Interviewer: Which surface of the target does this binder cover?

Designer: A patch where a helix, two strands and a loop meet. It offers positive lysine, greasy valine, alanine and leucine, an aromatic tyrosine and negative aspartate. The binder, a nanobody, reaches it almost entirely with CDR3, its longest loop.

Interviewer: The target is an SmpA / OmlA family protein from Cesiribacter andamanensis, possibly one domain of it. Here are the two chains, each numbered sequentially from its first residue rather than by an antibody scheme.

Target: MSMRLLPILMLLLTGCSAEQDIQAWGRQYRQQQDYQSLKQVVARFPAGADTAYLSRLLGDPINMGFDYHYLVDSTGPDGCPVGAVFHISPEGTIDHWWLDQICE

Starting binder: QVQLVESGGGLVQAGGSLRLSCAASGRTFSLATMGWFRQAPGKEREFVAAISLSSGSTYYADSVKGRFTISRDNAKNTVYLQMNSLKPEDTAVYYCAADIVEVSRPSSEYFYDYWGQGTQVTVSS

Predicted structure:
Amino acid sequence: MSMRLLPILMLLLTGCSAEQDIQAWGRQYRQQQDYQSLKQVVARFPAGADTAYLSRLLGDPINMGFDYHYLVDSTGPDGCPVGAVFHISPEGTIDHWWLDQICE
Amino acid sequence: QVQLVESGGGLVQAGGSLRLSCAASGRTFSLATMGWFRQAPGKEREFVAAISLSSGSTYYADSVKGRFTISRDNAKNTVYLQMNSLKPEDTAVYYCAADIVEVSRPSSEYFYDYWGQGTQVTVSS
């Protein structure tokens, strides 16, 4: 491994990937369903992605028809589940997304 | 990764004005929302105002509508709270808060991850 002569390229890829790598946060969410990983995914979610991309990233959703919901293992200040909502456009792309309490 | 520093607090007579500032530093490019909360002695911290850093939309608690104005200076990553017609019940420690996602409930402190140390505002009668 040319080791130290590749660190700049590896650091740039790793630094950008580690800090802004939505795939790493998505993998953590699939494993732990924690608030911070889901929030980091929501903050980084790309415009124009479709439901297949979303499902690969976060796993199987709670499918509400026009929305996919992904919960974390906690409750918010009103006692409702906390999670992310991804709204599905008529064209099958995700056009709005947010993180909040999901009160029914 | 984000630090918030409030300034502009102080002592003012009822009917007077103050302008609070909140300077954000660090990884501020990721911030989507900034706002103000306040806590009077012996009371719970309550929402005052918030601004979306992407849309510029503003939100206010009913108790401050028409008297307080939140604004932003994008060039300096600074948010301001202009407080006019101050009343003794506005006396509190004012906290700046921020988050990396759009907060659908800007009045709920639960979703703000970053907080300043607070600045005291005292309104004498």

How does the starting loop sit on that patch?

Designer: In the model, binder D99 and D113 both form salt bridges with target K39, while I100 and V101 lie against K39 and A43. S104 and R105 face target D100. Y110 rests among Y35, G76, P77 and V82, and F111 touches Y35, L99, D100 and Q101.

Interviewer: Are these structures, and the outcomes we are about to discuss, measured?

Designer: No. The structures and the binding outcomes of every round are computational predictions, not measurements, and only experiments could confirm them.

Interviewer: The first round joins two CDR3 replacements, S104H+E109D. How does the pair fare?

Designer: It is favored by the calculation and becomes the current lead. S104 hydrogen-bonds to target D100; H104 gives up that bond but lies against both W98 and D100. Position 109 has no steady contact before or after. The larger, aromatic histidine may help by covering more surface, though the pair isn't separated. Y110 also gains a hydrogen bond to S74.

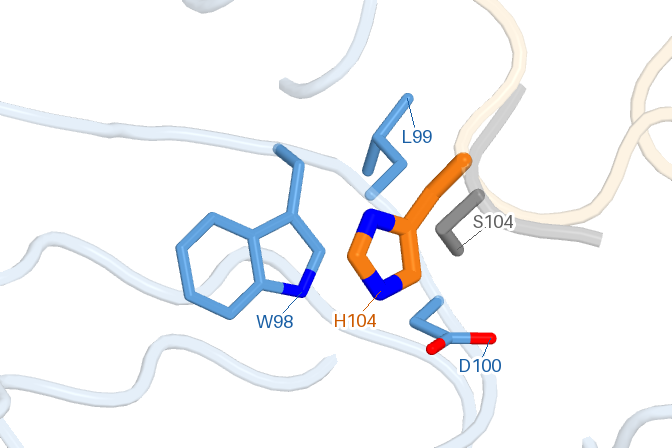
S104H beside target W98, L99 and D100, with the old side chain gray, the new one orange and the target blue. Dashes in these pictures mark polar contacts in a single prediction; the text follows the consensus of the predictions, so the two can differ.

Interviewer: Next, both CDR3 aromatics shrink together: Y110G+F111T. What happens?

Designer: The calculation strongly disfavors this, so the current lead stays. Y110 had lain against Y35, G76, P77 and V82, and F111 against Y35, L99 and D100. With the replacements, the model finds no dependable placement. Losing two large aromatic surfaces is a likely reason, but the shares can't be divided.

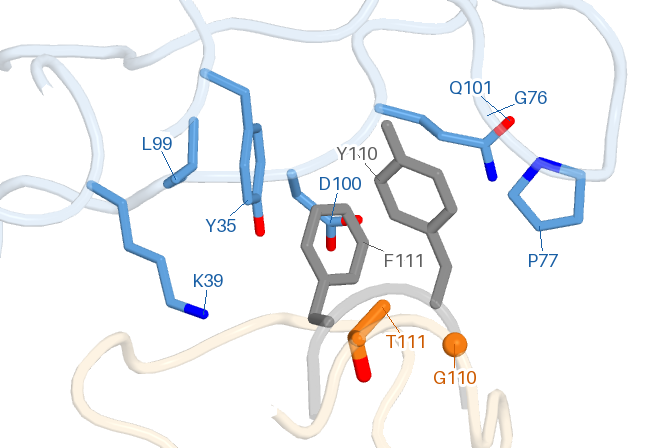
Y110G+F111T near target Y35, K39, G76, P77, L99, D100 and Q101.

Interviewer: A gentler replacement in the same loop: I100V, one carbon smaller.

Designer: Disfavored, and the lead is unchanged. I100 touches K39 and A43, while V100 keeps only A43. Neighboring V101 picks up L99, but that doesn't rescue the prediction. Probably the shorter side chain covers too little.

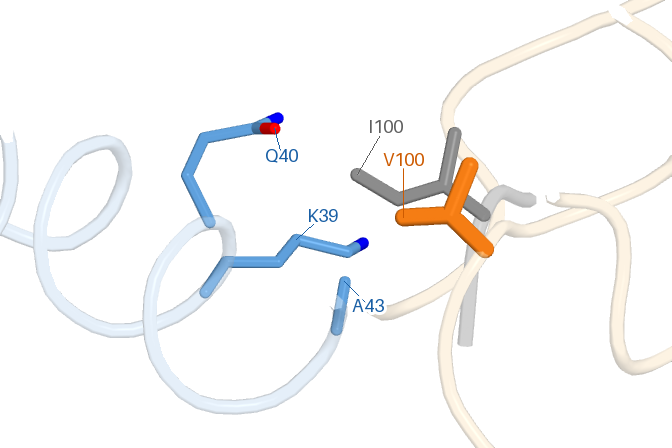
I100V near target K39, Q40 and A43.

Interviewer: D99E keeps the negative charge and lengthens the side chain. Does the charge suffice?

Designer: Not here: this round is disfavored by the calculation, and the current lead holds. E99 still forms the salt bridge with K39. What disappears is the hydrogen bond from the backbone of F111 to K39. Perhaps the longer acid shifts the loop slightly, so size seems to matter as well as charge.

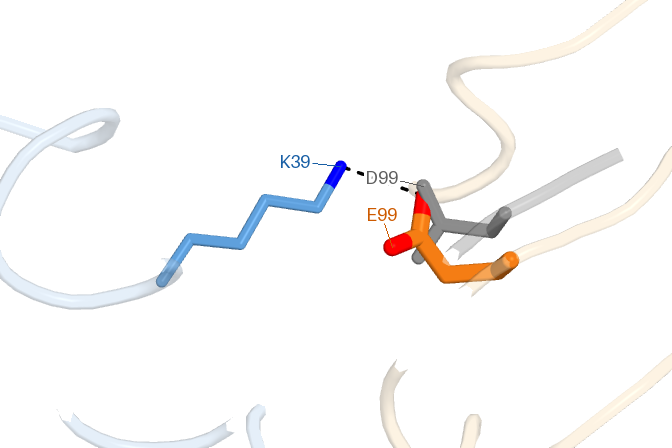
D99E facing target K39.

Interviewer: Now R27F in CDR1 comes with Y110D in CDR3.

Designer: Strongly disfavored; the lead stays put. R27 only grazes target E19, whereas Y110 has its broad contacts and the bond to S74. The pair yields no trustworthy pose. A small, charged aspartate would suit the greasy side of that pocket poorly, which may be the trouble, although R27F can't be cleared.

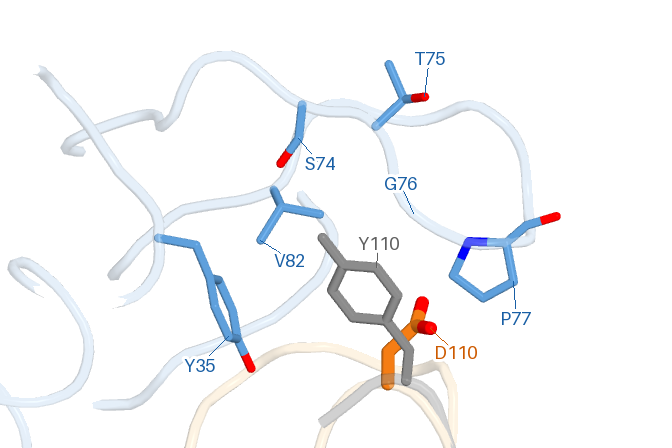
Y110D, laid onto the earlier design's pose, near target Y35, S74, T75, G76, P77 and V82.

Interviewer: D99Y+I100T changes two neighbors at once, acid to aromatic and greasy to polar.

Designer: The calculation comes down heavily against it, and the lead survives. D99 had its salt bridge with K39, and I100 its contacts with K39 and A43. The new pair has no reliably modelled interface. Y99 can't supply the lost negative charge, and T100 is smaller and more polar; either could contribute.

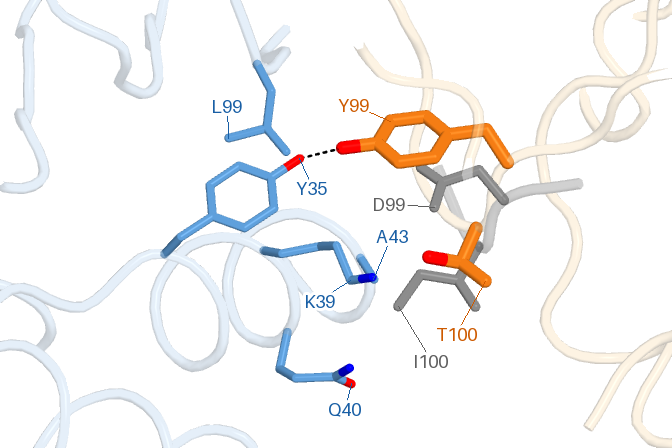
D99Y+I100T near target Y35, K39, Q40, A43 and L99.

Interviewer: What about R105K+F111S, with one positive charge kept and one aromatic ring removed?

Designer: Strongly disfavored, with no change of lead. R105 forms a salt bridge with D100, and F111 covers Y35, L99 and D100. No confident arrangement emerges for the replacements. Lysine could still pair with an acid, so the missing ring is the easier suspect, but this round doesn't isolate it.

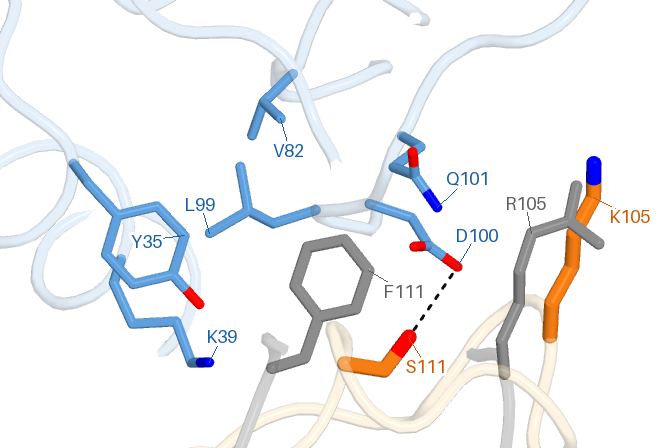
R105K+F111S near target Y35, K39, V82, L99, D100 and Q101.

Interviewer: Y110V stands alone, greasy but without a ring. Where does it land?

Designer: It is disfavored, and the current lead remains. Y110 touches Y35, G76, P77 and V82 and bonds to S74; V110 retains only P77. Being greasy is evidently not enough in the model: valine is too small to span the pocket and has no hydroxyl.

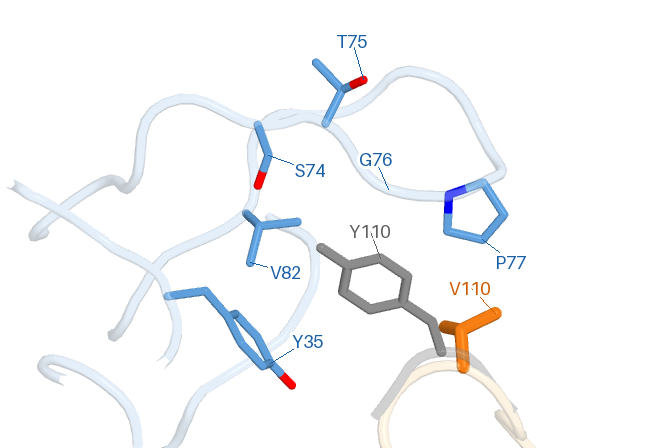
Y110V near target Y35, S74, T75, G76, P77 and V82.

Interviewer: D99N+Y110E removes one negative charge and adds another elsewhere.

Designer: The verdict is strongly unfavorable, so the lead carries on. N99 is close in size to aspartate but neutral, so it can't form the salt bridge with K39. E110 puts a charge where the tyrosine ring had been. Both changes look costly, but no reliable pose exists to apportion the loss.

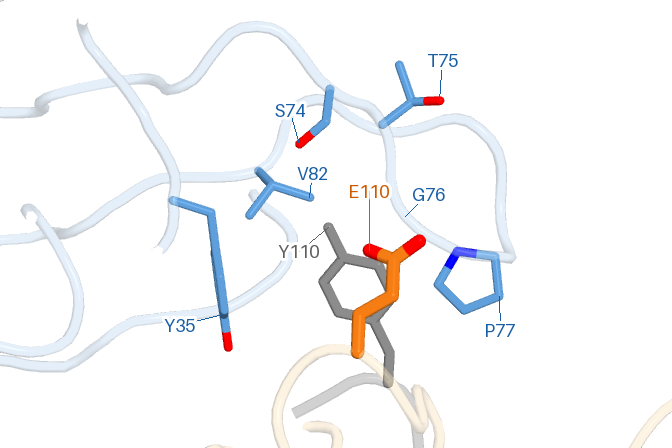
Y110E near target Y35, S74, T75, G76, P77 and V82.

Interviewer: H104I+D113Y puts larger greasy or aromatic groups at two CDR3 positions. Does the patch take them?

Designer: Disfavored by the calculation, leaving the lead in place. The binder also settles in a different pose. I104 makes no steady contact, where H104 had W98 and D100. Y113 touches K39, V42 and L99, yet the salt bridge from D113 to K39 is gone. More greasy contact apparently doesn't repay that loss, with the caveat that two edits and a shifted pose are mixed together.

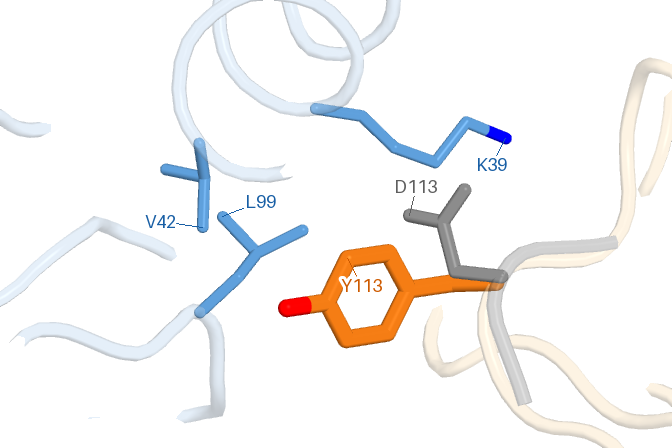
D113Y near target K39, V42 and L99, with the old binder laid onto the new pose.

Interviewer: V101I adds a single carbon in the middle of the loop.

Designer: This one is favored, and it becomes the current lead. V101 touches K39, V42 and A43; I101 keeps all three and adds L99. The extra greasy bulk plausibly fills space beside the helix. H104 also gains a hydrogen bond to D100.

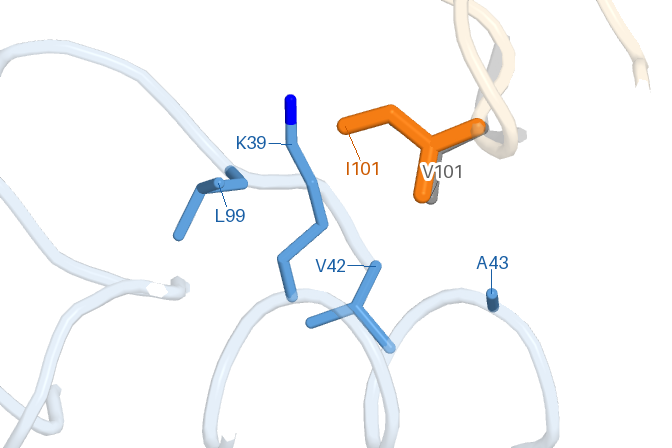
V101I near target K39, V42, A43 and L99.

Interviewer: D99Y returns, this time with R105H.

Designer: Strongly disfavored, and the lead doesn't move. D99 again loses its salt bridge with K39, and R105 had salt bridges with both D78 and D100. No dependable pose replaces them. Y99 has now failed with two different partners, which fits a need for negative charge there, but it has never been tested alone.

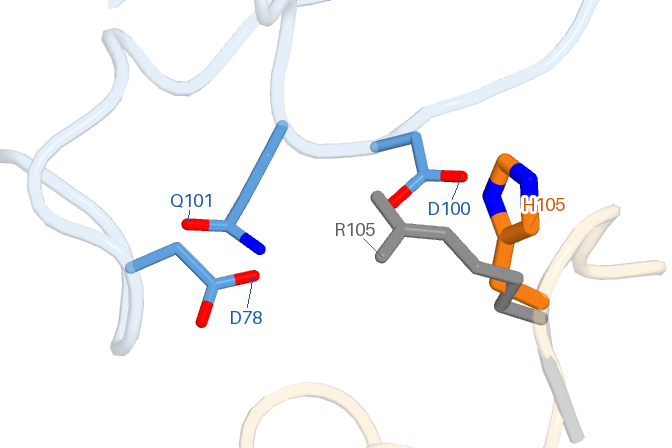
R105H near target D78, D100 and Q101.

Interviewer: D99K+S108T reverses the charge at 99 and adds a methyl group at 108.

Designer: The calculation rejects it by a wide margin; the lead is kept. K99 would set a positive charge against K39, so repulsion is the natural inference. S108 has only marginal contact with P77, making it a less obvious culprit, though not an excluded one.

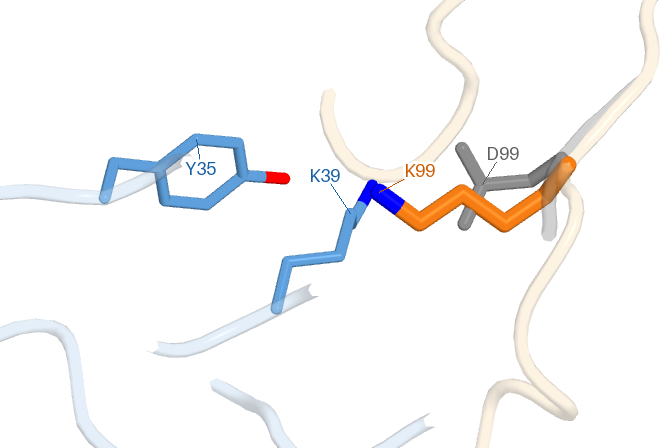
D99K, laid onto the earlier design's pose, near target Y35 and K39.

Interviewer: D113L, alone, swaps an acid for a greasy side chain of similar size.

Designer: Strongly disfavored, so the lead is retained. D113 touches K39 and forms a salt bridge with it. Leucine has no charge to offer, and no credible pose results. As a single replacement, this is the clearest sign that the predictions want the acid here.

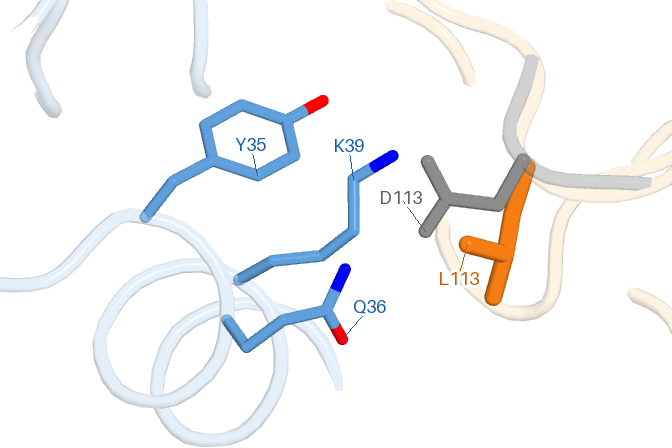
D113L, laid onto the earlier design's pose, near target Y35, Q36 and K39.

Interviewer: I101Q+F111N makes two greasy positions polar.

Designer: A large loss by the calculation, and the lead stands. I101 had covered K39, V42, A43 and L99, and F111 had Y35 and D100. Polar amides probably suit these largely greasy contacts badly. Without a reliable pose, the blame stays shared.

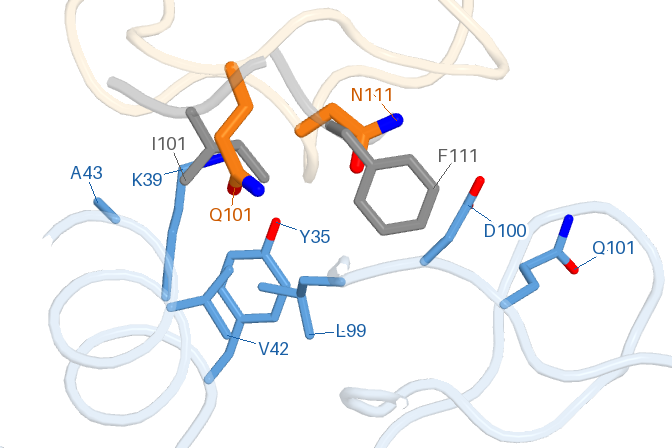
I101Q+F111N near target Y35, K39, V42, A43, L99, D100 and Q101.

Interviewer: R27K+F111R keeps the charge in CDR1 and adds one in CDR3.

Designer: Strongly disfavored; the lead is untouched. R27 merely brushes Q20, and lysine preserves its charge. R111 gives up the aromatic ring that met Y35, and adds a positive charge in a region that includes K39. That is the likelier problem, but the pairing leaves some doubt.

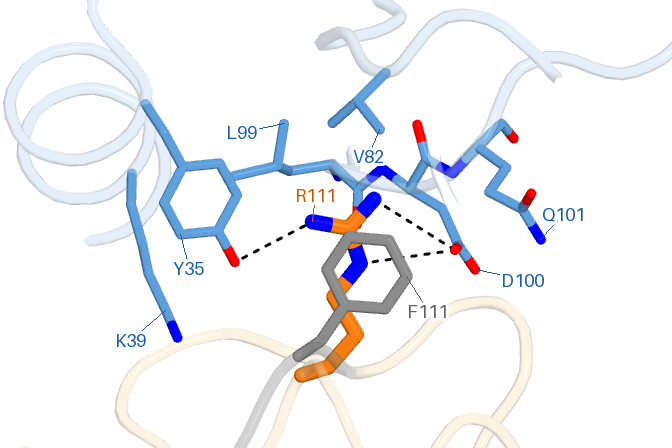
F111R near target Y35, K39, V82, L99, D100 and Q101.

Interviewer: T33V in CDR1 joins R105Q, which gives up a positive charge in CDR3.

Designer: The pair is favored, and it becomes the current lead. That is surprising, because R105 loses salt bridges with D78 and D100, Q105 makes no steady contact, and position 33 has none either way. V103 now touches D100, and H104 bonds to D100 through its backbone, but its side-chain contacts go. R27 also sits near R44, a like charge. These contacts don't explain the gain, and neither replacement can claim it.

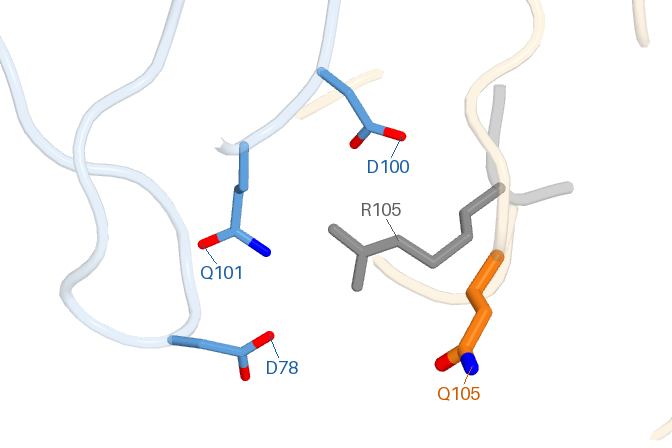
R105Q near target D78, D100 and Q101.

Interviewer: I101V+V103S trims two CDR3 side chains.

Designer: Strongly disfavored, so the lead is unchanged. V101 still reaches K39, V42 and A43, while S103 has only a faint contact with L99 and D100, where V103 had a firm one with D100. Smaller greasy surface at both positions may explain it. New contacts from H104 to W98 and Q105 to Q101 don't compensate.

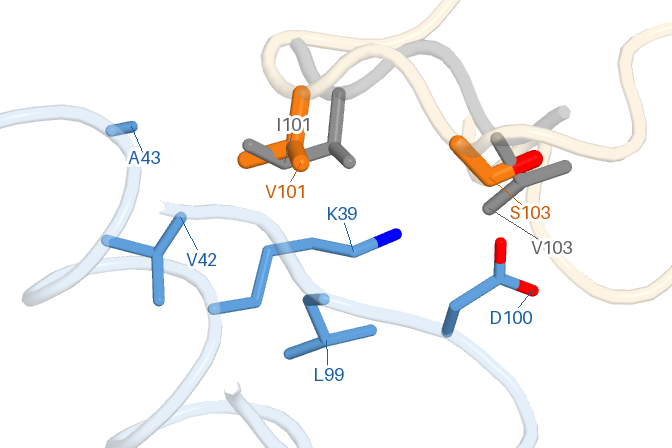
I101V+V103S near target K39, V42, A43, L99 and D100.

Interviewer: And I100L, with the same atoms branched differently?

Designer: Strongly disfavored; the current lead stays. I100 lies firmly against K39 and A43, whereas L100 has only slight contact with Q40 and A43. Since size and greasiness match, the side chain's shape is the probable issue.

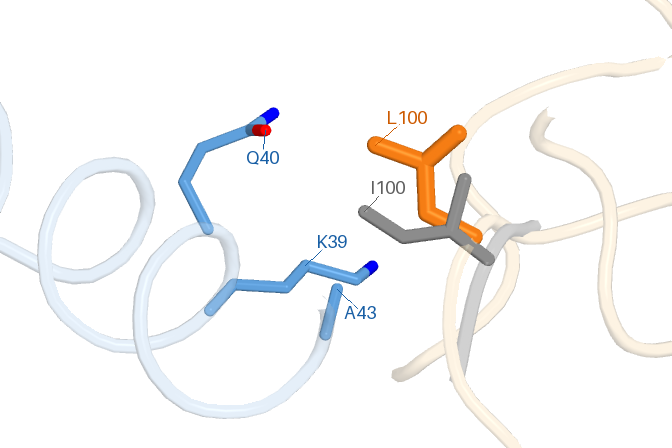
I100L near target K39, Q40 and A43.

Interviewer: Which design finishes best?

Designer: The one carrying S104H+E109D, V101I and T33V+R105Q. The calculation strongly favors it over the starting design, with moderate confidence in its modelled interface.

Final binder: QVQLVESGGGLVQAGGSLRLSCAASGRTFSLAVMGWFRQAPGKEREFVAAISLSSGSTYYADSVKGRFTISRDNAKNTVYLQMNSLKPEDTAVYYCAADIIEVHQPSSDYFYDYWGQGTQVTVSS

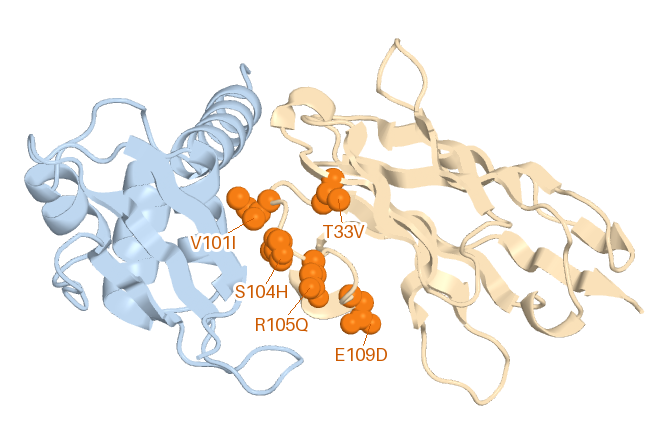
The whole final complex, with the target pale blue, the binder pale orange and the side chains changed from the start as orange spheres.

Interviewer: So what does this target want from a binder?

Designer: The predictions favor negative charge facing K39, from aspartate at both 99 and 113. At 99 even glutamate is disfavored, and at 113 leucine alone is strongly so. Between them, isoleucine suits 100, where valine and leucine each lose ground alone, and 101, where it improves on valine.

Tyrosine fits 110, combining a broad ring with a bond to S74; valine alone falls short, and glycine or acids fail in pairs. Phenylalanine looks important at 111, though every replacement there came with a partner. Histidine at 104 and valine at 103 are supported only by paired rounds, and glutamine at 105 is favored for reasons that remain unclear.

What to avoid, by these predictions, is losing the acids that face K39, shrinking the aromatics, or putting polar groups where the loop meets greasy surface.